# Shaping a minibinder for a cyanophage oxygenase

The target is the 2OG-Fe(II) oxygenase superfamily domain containing protein from Synechococcus phage S-CAM9.

Target sequence: MNVWKYKLEQHSQIKDELVKSIREHGIRCAKYDGSVDSTVFTDFHSTEPCREYSEIFVPHLQGFLKEILNRTGCGSIDYFWWYARYIQNGEHSWHVHPRSHLSAVYYVRLEEPGDATEFYDPSGLTSFQPNVEEGDIIVFPSYLPHRSKFIESNREKIIISMNFNLGIDTDPTIMRNK

Starting minibinder: MKFDKEKAKKAAELVKSYNPEFTEFEAEFFIEMAKEQTEEKGYDAEEIIVHYAFAFGFLTKEEYKEAAKKIKKEKK

Here is the predicted structure of the unmutated complex.
């Protein structure tokens, strides 16, 4: 109910170029920051003005953004994105996304279903991983704890994460001007 | 403008009355989101909590309409 899946129909068309662009950005950022031995690469904290991978995937988000608005009954959506690339036992500990309403993960490269995001359910003291494959986007409440488990040394996981703030007004200009 | 936490708690309790899966865990986050939206956008705390409860799938459309009516009656 609170976690749902969207399939990006153009994934196979854009995957190779998108993966290449993300890998190249991660290497460039690691060189700039001096963190060449990283097992997790991301642009979450980057101040770099050019993010070429965005131009590859963002044009294909229109149907997805419309689906979010249809499901939520909200009139406007503001969003921000970043990638994460995990290699060589790369992992990302349990966290939430503060100051956001919904979050999403687009699985750009997912060699094994078991590498999918793991969500924590504190009401059941359990965890679960959604049934996803490459090209899927999983949408979930930003307050839901989640993580990326260790990625086996012979595998690579690439995701694009997104945060959304939803407005109930039907006029996005009104939202920004309040 | 000023966030009314007691109204927000009242709205959260109303959501719980429709859906027991909306627990104190969710209520705490919804109250925080409502505070941010009231302070940044001027939204009414009760209205935004009930709308987000629908948006996040805790209320059906019919439950949302009923809850919204109850909140409006209390705003005389």
């Amino acid at each position: 109910m609170n976690v749902w899946k969207y399939k990006l129909e153009q994934h196979s068309q854009i995957k190779d170029e998108l993966v290449k662009s993300i890998r190249e950005h991660g290497i460039r950022c690691a060189k700039y920051d001096g963190s060449v031995d990283s097992t997790v690469f991301t642009d979450f904290h980057s101040t770099e003005p050019c993010r070429e991978y965005s131009e590859i995937f963002v044009p294909h988000l229109q149907g997805f953004l419309k689906e979010i608005l249809n499901r939520t009954g909200c009139g406007s959506i503001d969003y921000f994105w970043w990638y994460a690339r995990y290699i060589q036992n790369g992992e990302h500990s349990w966290h939430v996304h503060p100051r956001s309403h919904l979050s999403a993960v687009y699985y750009v490269r997912l060699e094994e279903p078991g590498d999918a995001t793991e969500f924590y359910d504190p009401s059941g003291l359990t965890s679960f991983q959604p049934n996803v494959e490459e090209g899927d986007i999983i949408v979930f409440p930003s307050y839901l704890p989640h993580r990326s488990k260790f990625i086996e040394s012979n595998r690579e996981k690439i995701i694009i994460s997104m945060n959304f703030n939803l407005g109930i007004d039907t006029d996005p200009t009104i939202m920004r001007n309040k | 403008m000023k966030f009314d936490k007691e109204k927000a708690k009242k709205a959260a309790e109303l959501v719980k009355s429709y859906n027991p899966e909306f627990t104190e865990f969710e209520a705490e986050f919804f109250i925080e989101m409502a505070k941010e939206q009231t302070e940044e956008k001027g939204y009414d705390a009760e209205e935004i909590i009930v709308h987000y409860a629908f948006a996040f799938g805790f209320l059906t459309k019919e439950e949302y309409k009923e809850a919204a009516k109850k909140i409006k009656k209390e705003k005389k």

Every structure and effect described here comes from a computer model's view of the interface, not from measurement.

## Helices 2 and 3 and the adjoining loop

Trial 1 combined the binder replacements Glu36Phe and Phe58Met, and predicted affinity fell sharply. Glu36, in helix 2, had formed a salt bridge with the target's Arg99, while Phe58, in the loop after helix 3, had grazed target residues Asn2 and Tyr143. Phenylalanine cannot keep a salt bridge, but the model could not place this variant reliably, so neither replacement could be singled out.

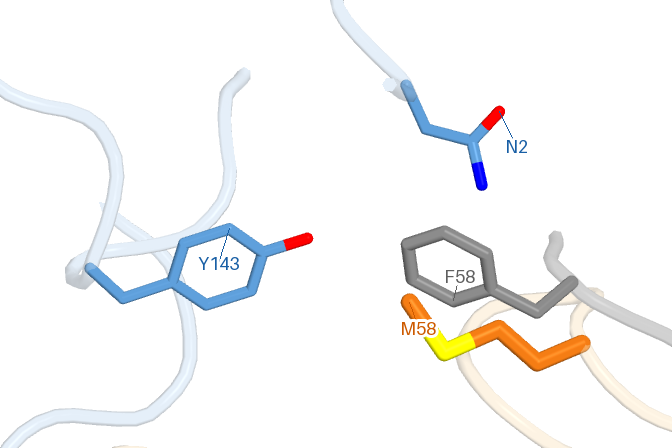
Phe58Met near the target's Asn2 and Tyr143, with the old side chain in gray, the new one in orange and target residues in blue. Each close-up shows one of several predicted models, with close polar atoms joined by dashes; only those that persist from model to model count as bonds in the text.

In trial 2, Phe30Glu and Phe54Leu together weakened the modelled interaction. Phe30, in helix 2, had rested against the target's Tyr143, and Phe54, in helix 3, had lightly touched its Thr72 and Gly73. Losing two aromatic rings may have cost nonpolar packing, though the new binding arrangement was uncertain.

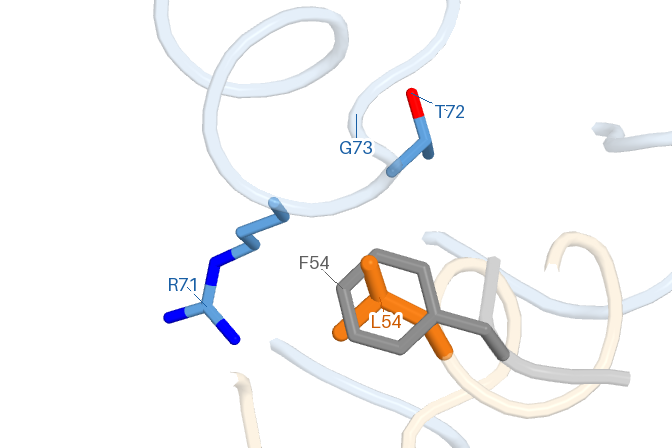
Phe54Leu beside target residues Arg71, Thr72 and Gly73.

Trial 3, Glu36Leu with Phe56Leu, was predicted to destabilize the complex. Phe56, in helix 3, had nestled among the target's His101, Leu102, Pro141 and Tyr143, with its backbone hydrogen-bonded to Asn2. Leucine probably fills that space less well, but the Glu36 salt bridge was sacrificed too, and no dependable structure emerged.

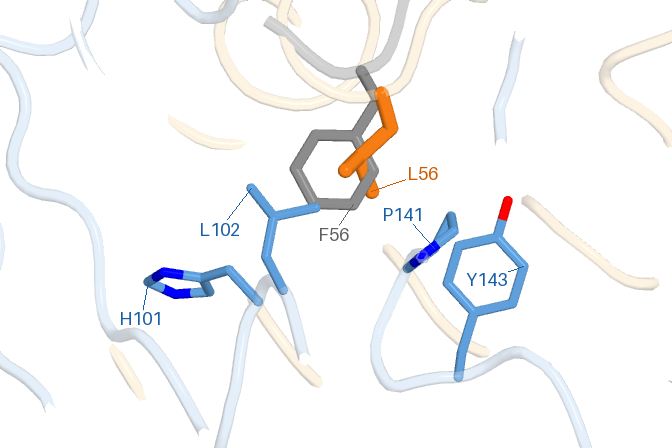
Phe56Leu among target residues His101, Leu102, Pro141 and Tyr143.

## Helix 2 and the target's Tyr143

Trial 4 introduced Phe25Tyr and Glu26Asp in helix 2, and predicted affinity rose. Tyr25 kept the old ring's packing against the target's Pro122, Tyr143 and Pro145 and added a hydrogen bond to the Tyr143 backbone. The shorter Asp26 still lay against Tyr143 and now hydrogen-bonded to it as well. These bonds plausibly outweighed the loss of the Glu36 salt bridge and of contact between the binder's Tyr43 and the target's Ile168. The pair was carried forward in the running best.

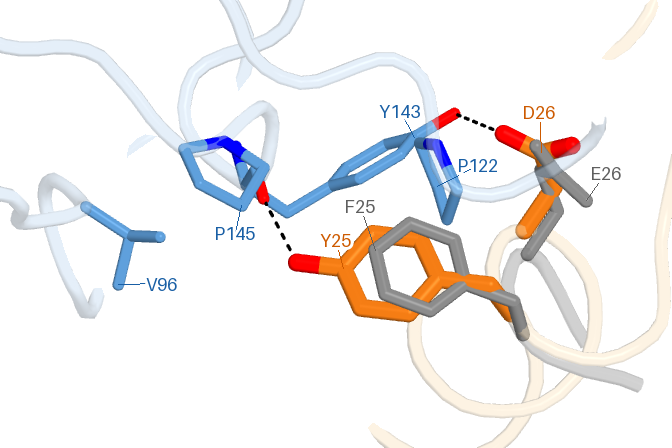
Phe25Tyr and Glu26Asp with target residues Val96, Pro122, Tyr143 and Pro145.

With Thr23Ser in trial 5, the modelled interaction was essentially unchanged. Thr23, in the loop before helix 2, had leaned on the target's Ser123, which serine, a methyl group smaller, only brushed. The binder's Ile48 gained contact with the target's Ile168, but there was no net benefit, and Thr23 stayed.

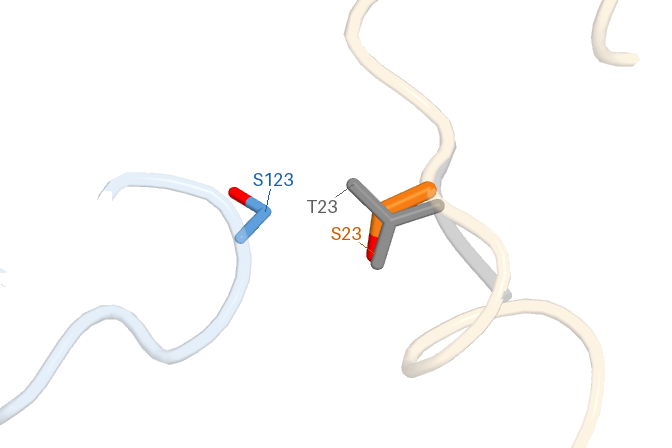
Thr23Ser next to the target's Ser123.

Phe29Leu and Glu62Lys, paired in trial 6, were computed to be strongly unfavorable. Phe29, in helix 2, had packed against the target's Tyr143, whereas Glu62, in helix 4, had no lasting target contact. The branched leucine may have fitted poorly, or the charge reversal may have acted indirectly. The predicted structure was too uncertain to tell.

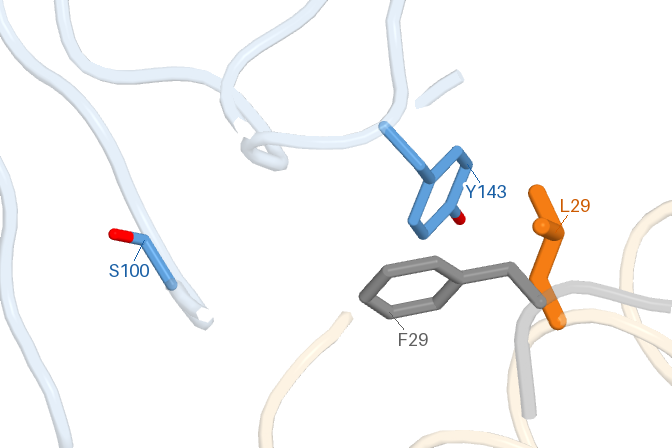
Phe29Leu near target residues Ser100 and Tyr143.

## Helix 3 and the surrounding contacts

Trial 7 made the single replacement Tyr52Arg, and predicted affinity dropped steeply. Tyr52, in helix 3, had packed against the target's His101 and Ile168 and hydrogen-bonded to the backbone of its Leu166. The variant had no reliable placement, but a flexible, charged side chain seems a poor substitute for a ring in this largely nonpolar spot.

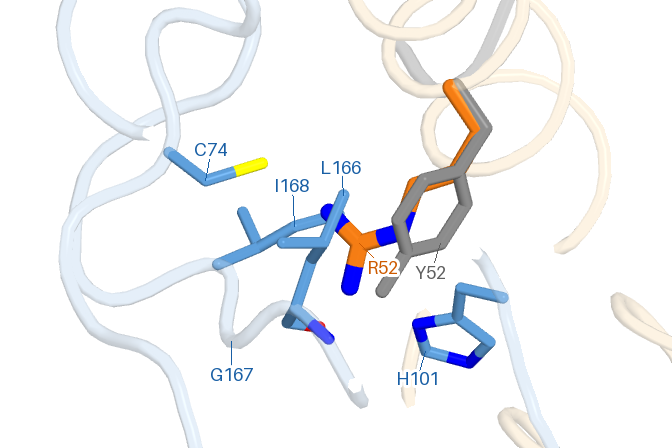
Tyr52Arg laid onto the earlier design's pose, near target residues His101, Leu166 and Ile168.

In trial 8, Tyr25Phe and Phe58Val made the modelled interaction much weaker, leaving the binder's position in doubt. Reverting residue 25 removed the hydroxyl that could bond to the target's Tyr143 backbone, and valine replaced a ring that now packed on the target's Asn2. Since the starting design had tolerated Phe25, suspicion fell on Val58, although it was never tested alone.

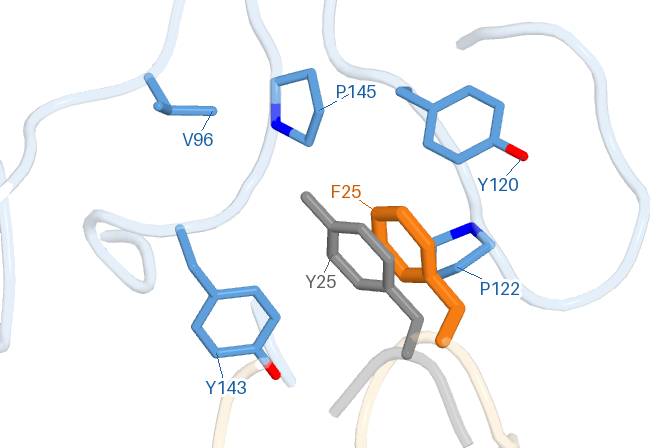
Tyr25Phe with target residues Tyr120, Pro122, Tyr143 and Pro145.

Trial 9, His51Met with Lys61Tyr, was predicted to destabilize the complex severely. His51, in helix 3, had sat against the target's Ile168, and Lys61, in helix 4, had just reached its Asn177 and Lys178. Methionine lacks histidine's flat ring and polar nitrogens, which may have mattered, but without a trustworthy structure the two effects could not be separated.

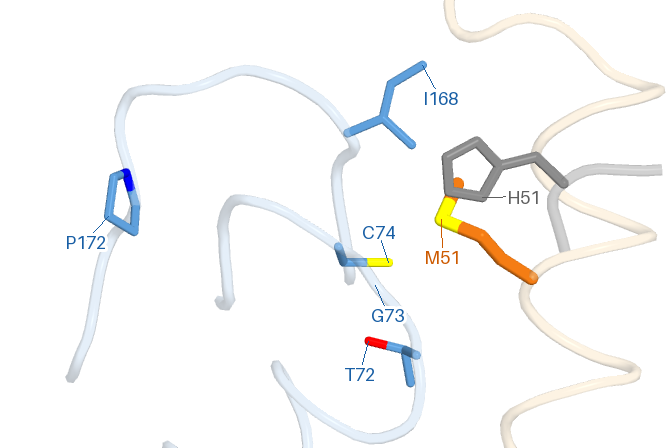
His51Met near target residues Thr72, Cys74 and Ile168.

Gly57Ser and Lys65Arg were computed to be about neutral in trial 10. In the loop after helix 3, Ser57 skimmed the target's Asn2 just as glycine had, and residue 65, in helix 4, made no steady target contact in either form. The binder's Ile48 again picked up the target's Ile168, but neither replacement was kept.

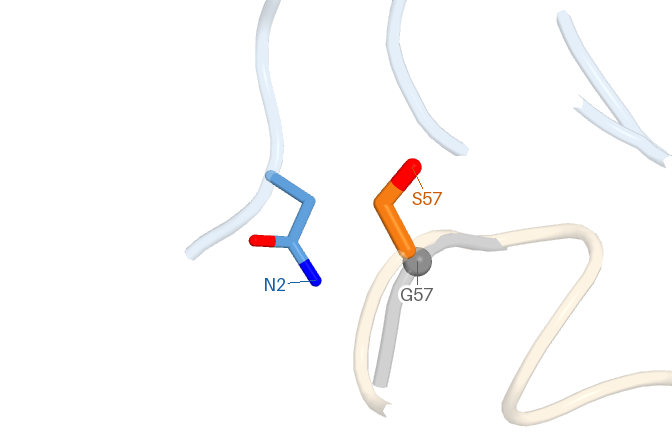
Gly57Ser beside the target's Asn2.

Trial 11 paired Glu21Phe with Phe30Gln, and predicted affinity held about level. Loop residue 21 traded a glancing contact with the target's Met1 for one with its Ser123. Gln30 preserved the packing on the target's Tyr143 and added a hydrogen bond, suggesting that a ring was not essential there. The binder's Met33, Ile48 and His51 also gained contacts, yet the running best stood.

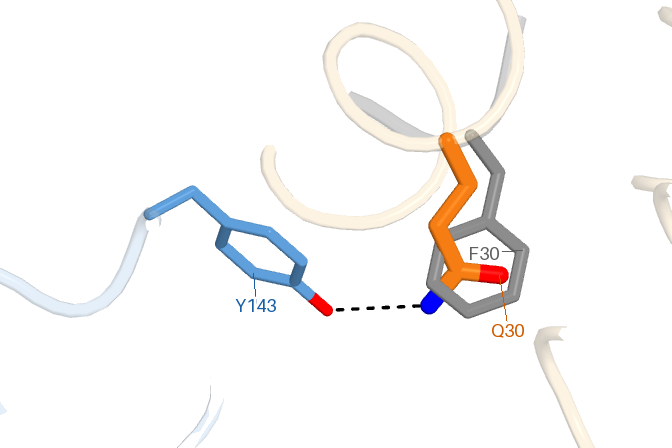
Phe30Gln against the target's Tyr143.

His51Ile, alone in trial 12, was computed to be highly unfavorable. Histidine's contact with the target's Ile168 might have seemed to invite a hydrophobic residue, but this variant could not be placed with confidence. Together with the methionine variant, it suggested that position 51 needed a flat ring or a polar group more than simple hydrophobicity.

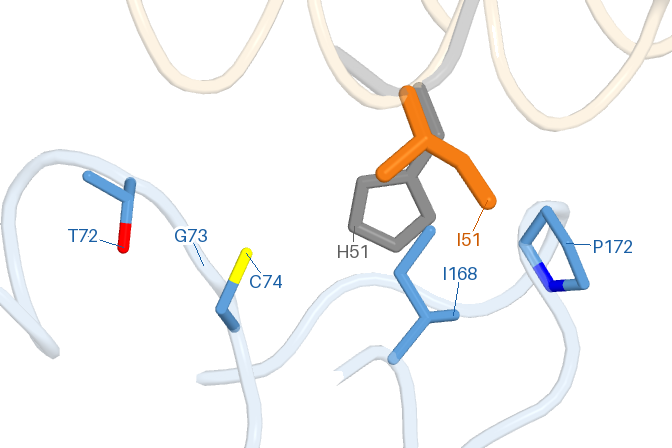
His51Ile laid onto the earlier design's pose, near target residues Thr72, Cys74 and Ile168.

## Helix 3 against the target's His101, Ile168 and Thr72

Trial 13 tried Tyr52Phe, and the modelled interaction got stronger. The ring still packed on the target's His101 and Ile168, although the hydrogen bond to the Leu166 backbone was gone. Meanwhile, the binder's Met33, Ile48 and Phe56 gained contacts with the target's Tyr143, Ile168 and Leu166, respectively. Dropping the hydroxyl may have let the surfaces settle closer, or spared the cost of burying a polar group. Phe52 joined the running best.

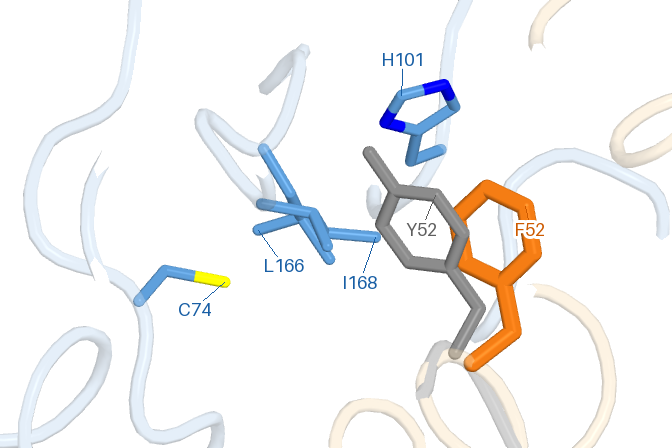
Tyr52Phe among target residues Cys74, His101, Leu166 and Ile168.

Predicted affinity fell heavily with Ala55Glu in trial 14. The small Ala55, in helix 3, had fitted against the target's Thr72. No credible complex emerged for glutamate, which probably brought too much bulk, as well as a charge, into a close-packed site.

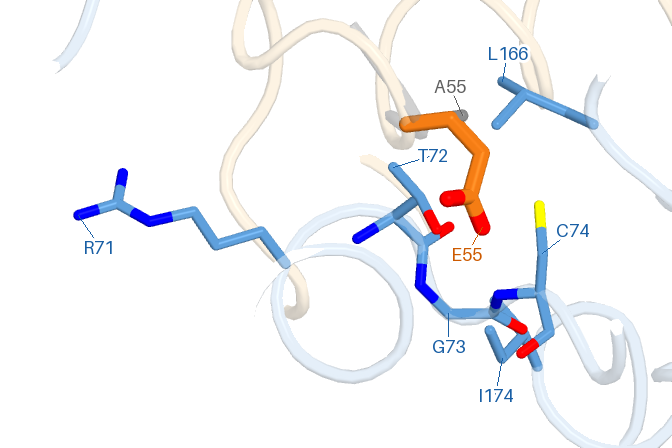
Ala55Glu laid onto the earlier design's pose, near target residues Thr72, Cys74 and Leu166.

In trial 15, Phe52Leu was predicted to destabilize the complex. Leucine retained contact with the target's Ile168 but no longer reached His101. The binder's Ile48 shifted from Ile168 to the target's Thr170, and Phe56 lost Leu166. New contacts between the binder's His51 and the target's Asp169, including a backbone hydrogen bond, evidently did not compensate.

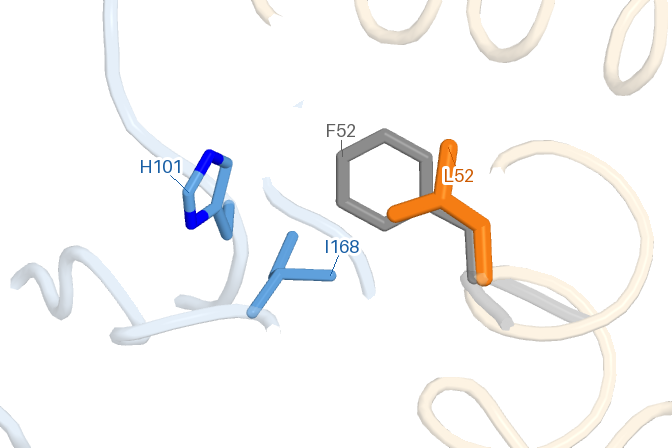
Phe52Leu with target residues His101 and Ile168.

Trial 16, Phe52Val, weakened the modelled interaction greatly. Valine likewise touched the target's Ile168 but missed His101, and the contacts that Met33, Ile48 and Phe56 had gained with Phe52 all disappeared. The decline from phenylalanine through leucine to valine suggested that this position needed enough nonpolar bulk to span both target residues.

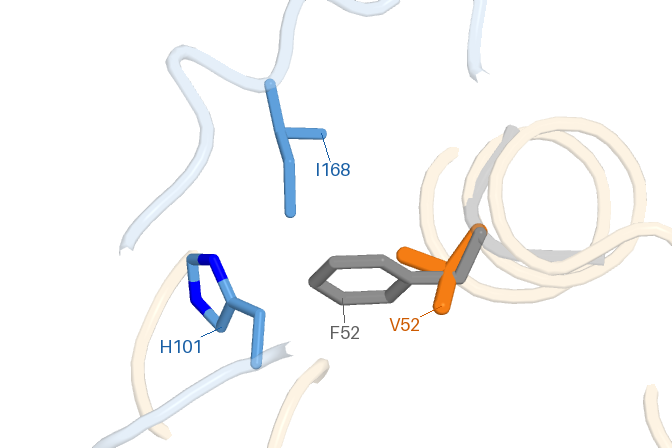
Phe52Val with target residues His101 and Ile168.

Tyr25Asp and Ala55Phe together were computed to be very unfavorable in trial 17. Aspartate removed the ring that had lain against the target's Pro122, Tyr143 and Pro145, while phenylalanine put a large ring where alanine had met its Thr72. Lost packing, crowding or both could explain the result, since the binding arrangement was unresolved.

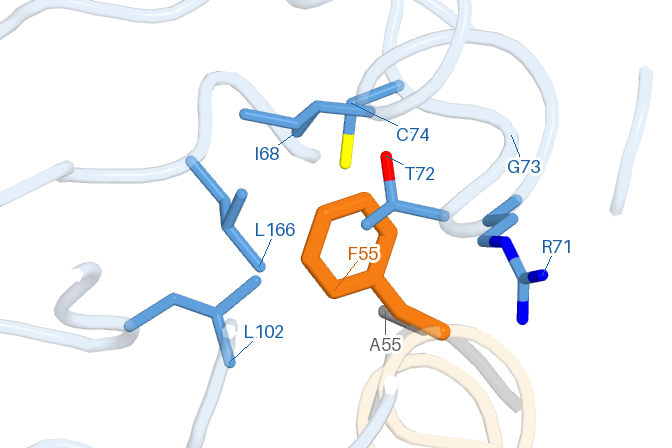
Ala55Phe laid onto the earlier design's pose, near target residues Thr72, Cys74, Leu102 and Leu166.

Trial 18 combined Phe29Lys and His51Tyr, and predicted affinity rose sharply. Lys29 packed on the target's Tyr143 as phenylalanine had, presumably through its long hydrocarbon stem. Tyr51 kept the contact with the target's Ile168, reached its Met175 and hydrogen-bonded to its Thr72 backbone. Elsewhere, the binder's Thr23 gained the target's Pro122, while Phe56 lost Leu166. A longer ring with a polar tip offered a plausible explanation, but neither replacement was tested alone. Both were kept.

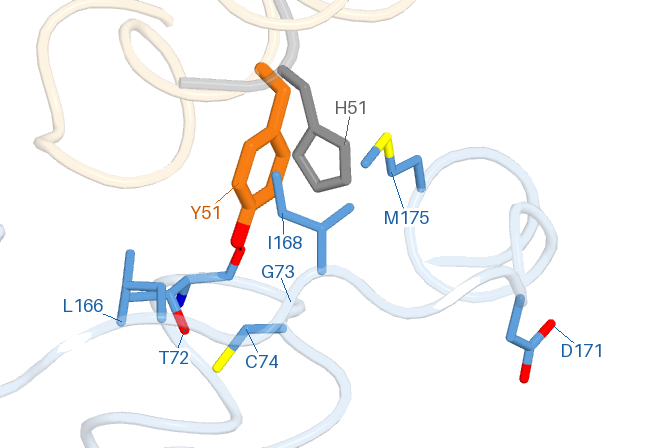
His51Tyr among target residues Thr72, Ile168 and Met175.

## What this target wants from a binder

The best design overall came from trial 18 and carried Phe25Tyr, Glu26Asp, Phe29Lys, His51Tyr and Tyr52Phe. Its interface was modelled with confidence, and its predicted affinity was far above that of the start.

Final sequence: MKFDKEKAKKAAELVKSYNPEFTEYDAEKFIEMAKEQTEEKGYDAEEIIVYFAFAFGFLTKEEYKEAAKKIKKEKK

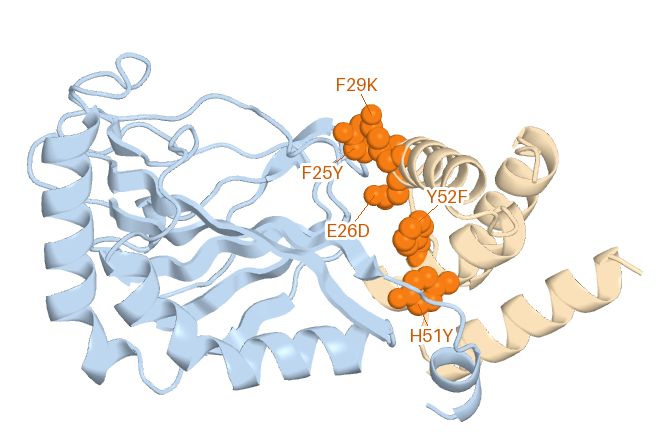
The final complex, with the target in pale blue, the binder in pale orange and side chains that differ from the start as orange spheres.

On helix 2, the predictions favored surrounding the target's Tyr143 with both packing and hydrogen bonds. Binder Tyr25 and Asp26 supplied both, while Lys29, Phe30 and Met33 added packing. Positions 29 and 30 could accept long polar side chains, as lysine and glutamine respectively showed in paired replacements.

On helix 3, they favored a ring with a hydrogen-bonding group at 51, best represented by tyrosine, and a large nonpolar ring at 52, where phenylalanine reached the target's His101. They also supported keeping the small Ala55 against the target's Thr72, Phe56 in its pocket and Phe58 beside the target's Asn2, though the evidence for those two rings came only from paired replacements.

The clearest choices to avoid, by these predictions, were isoleucine at 51, arginine or smaller aliphatic residues at 52, and glutamate at 55, with other bulky residues there also suspect. Changes at binder positions 21, 23, 57 and 65 offered little computed benefit.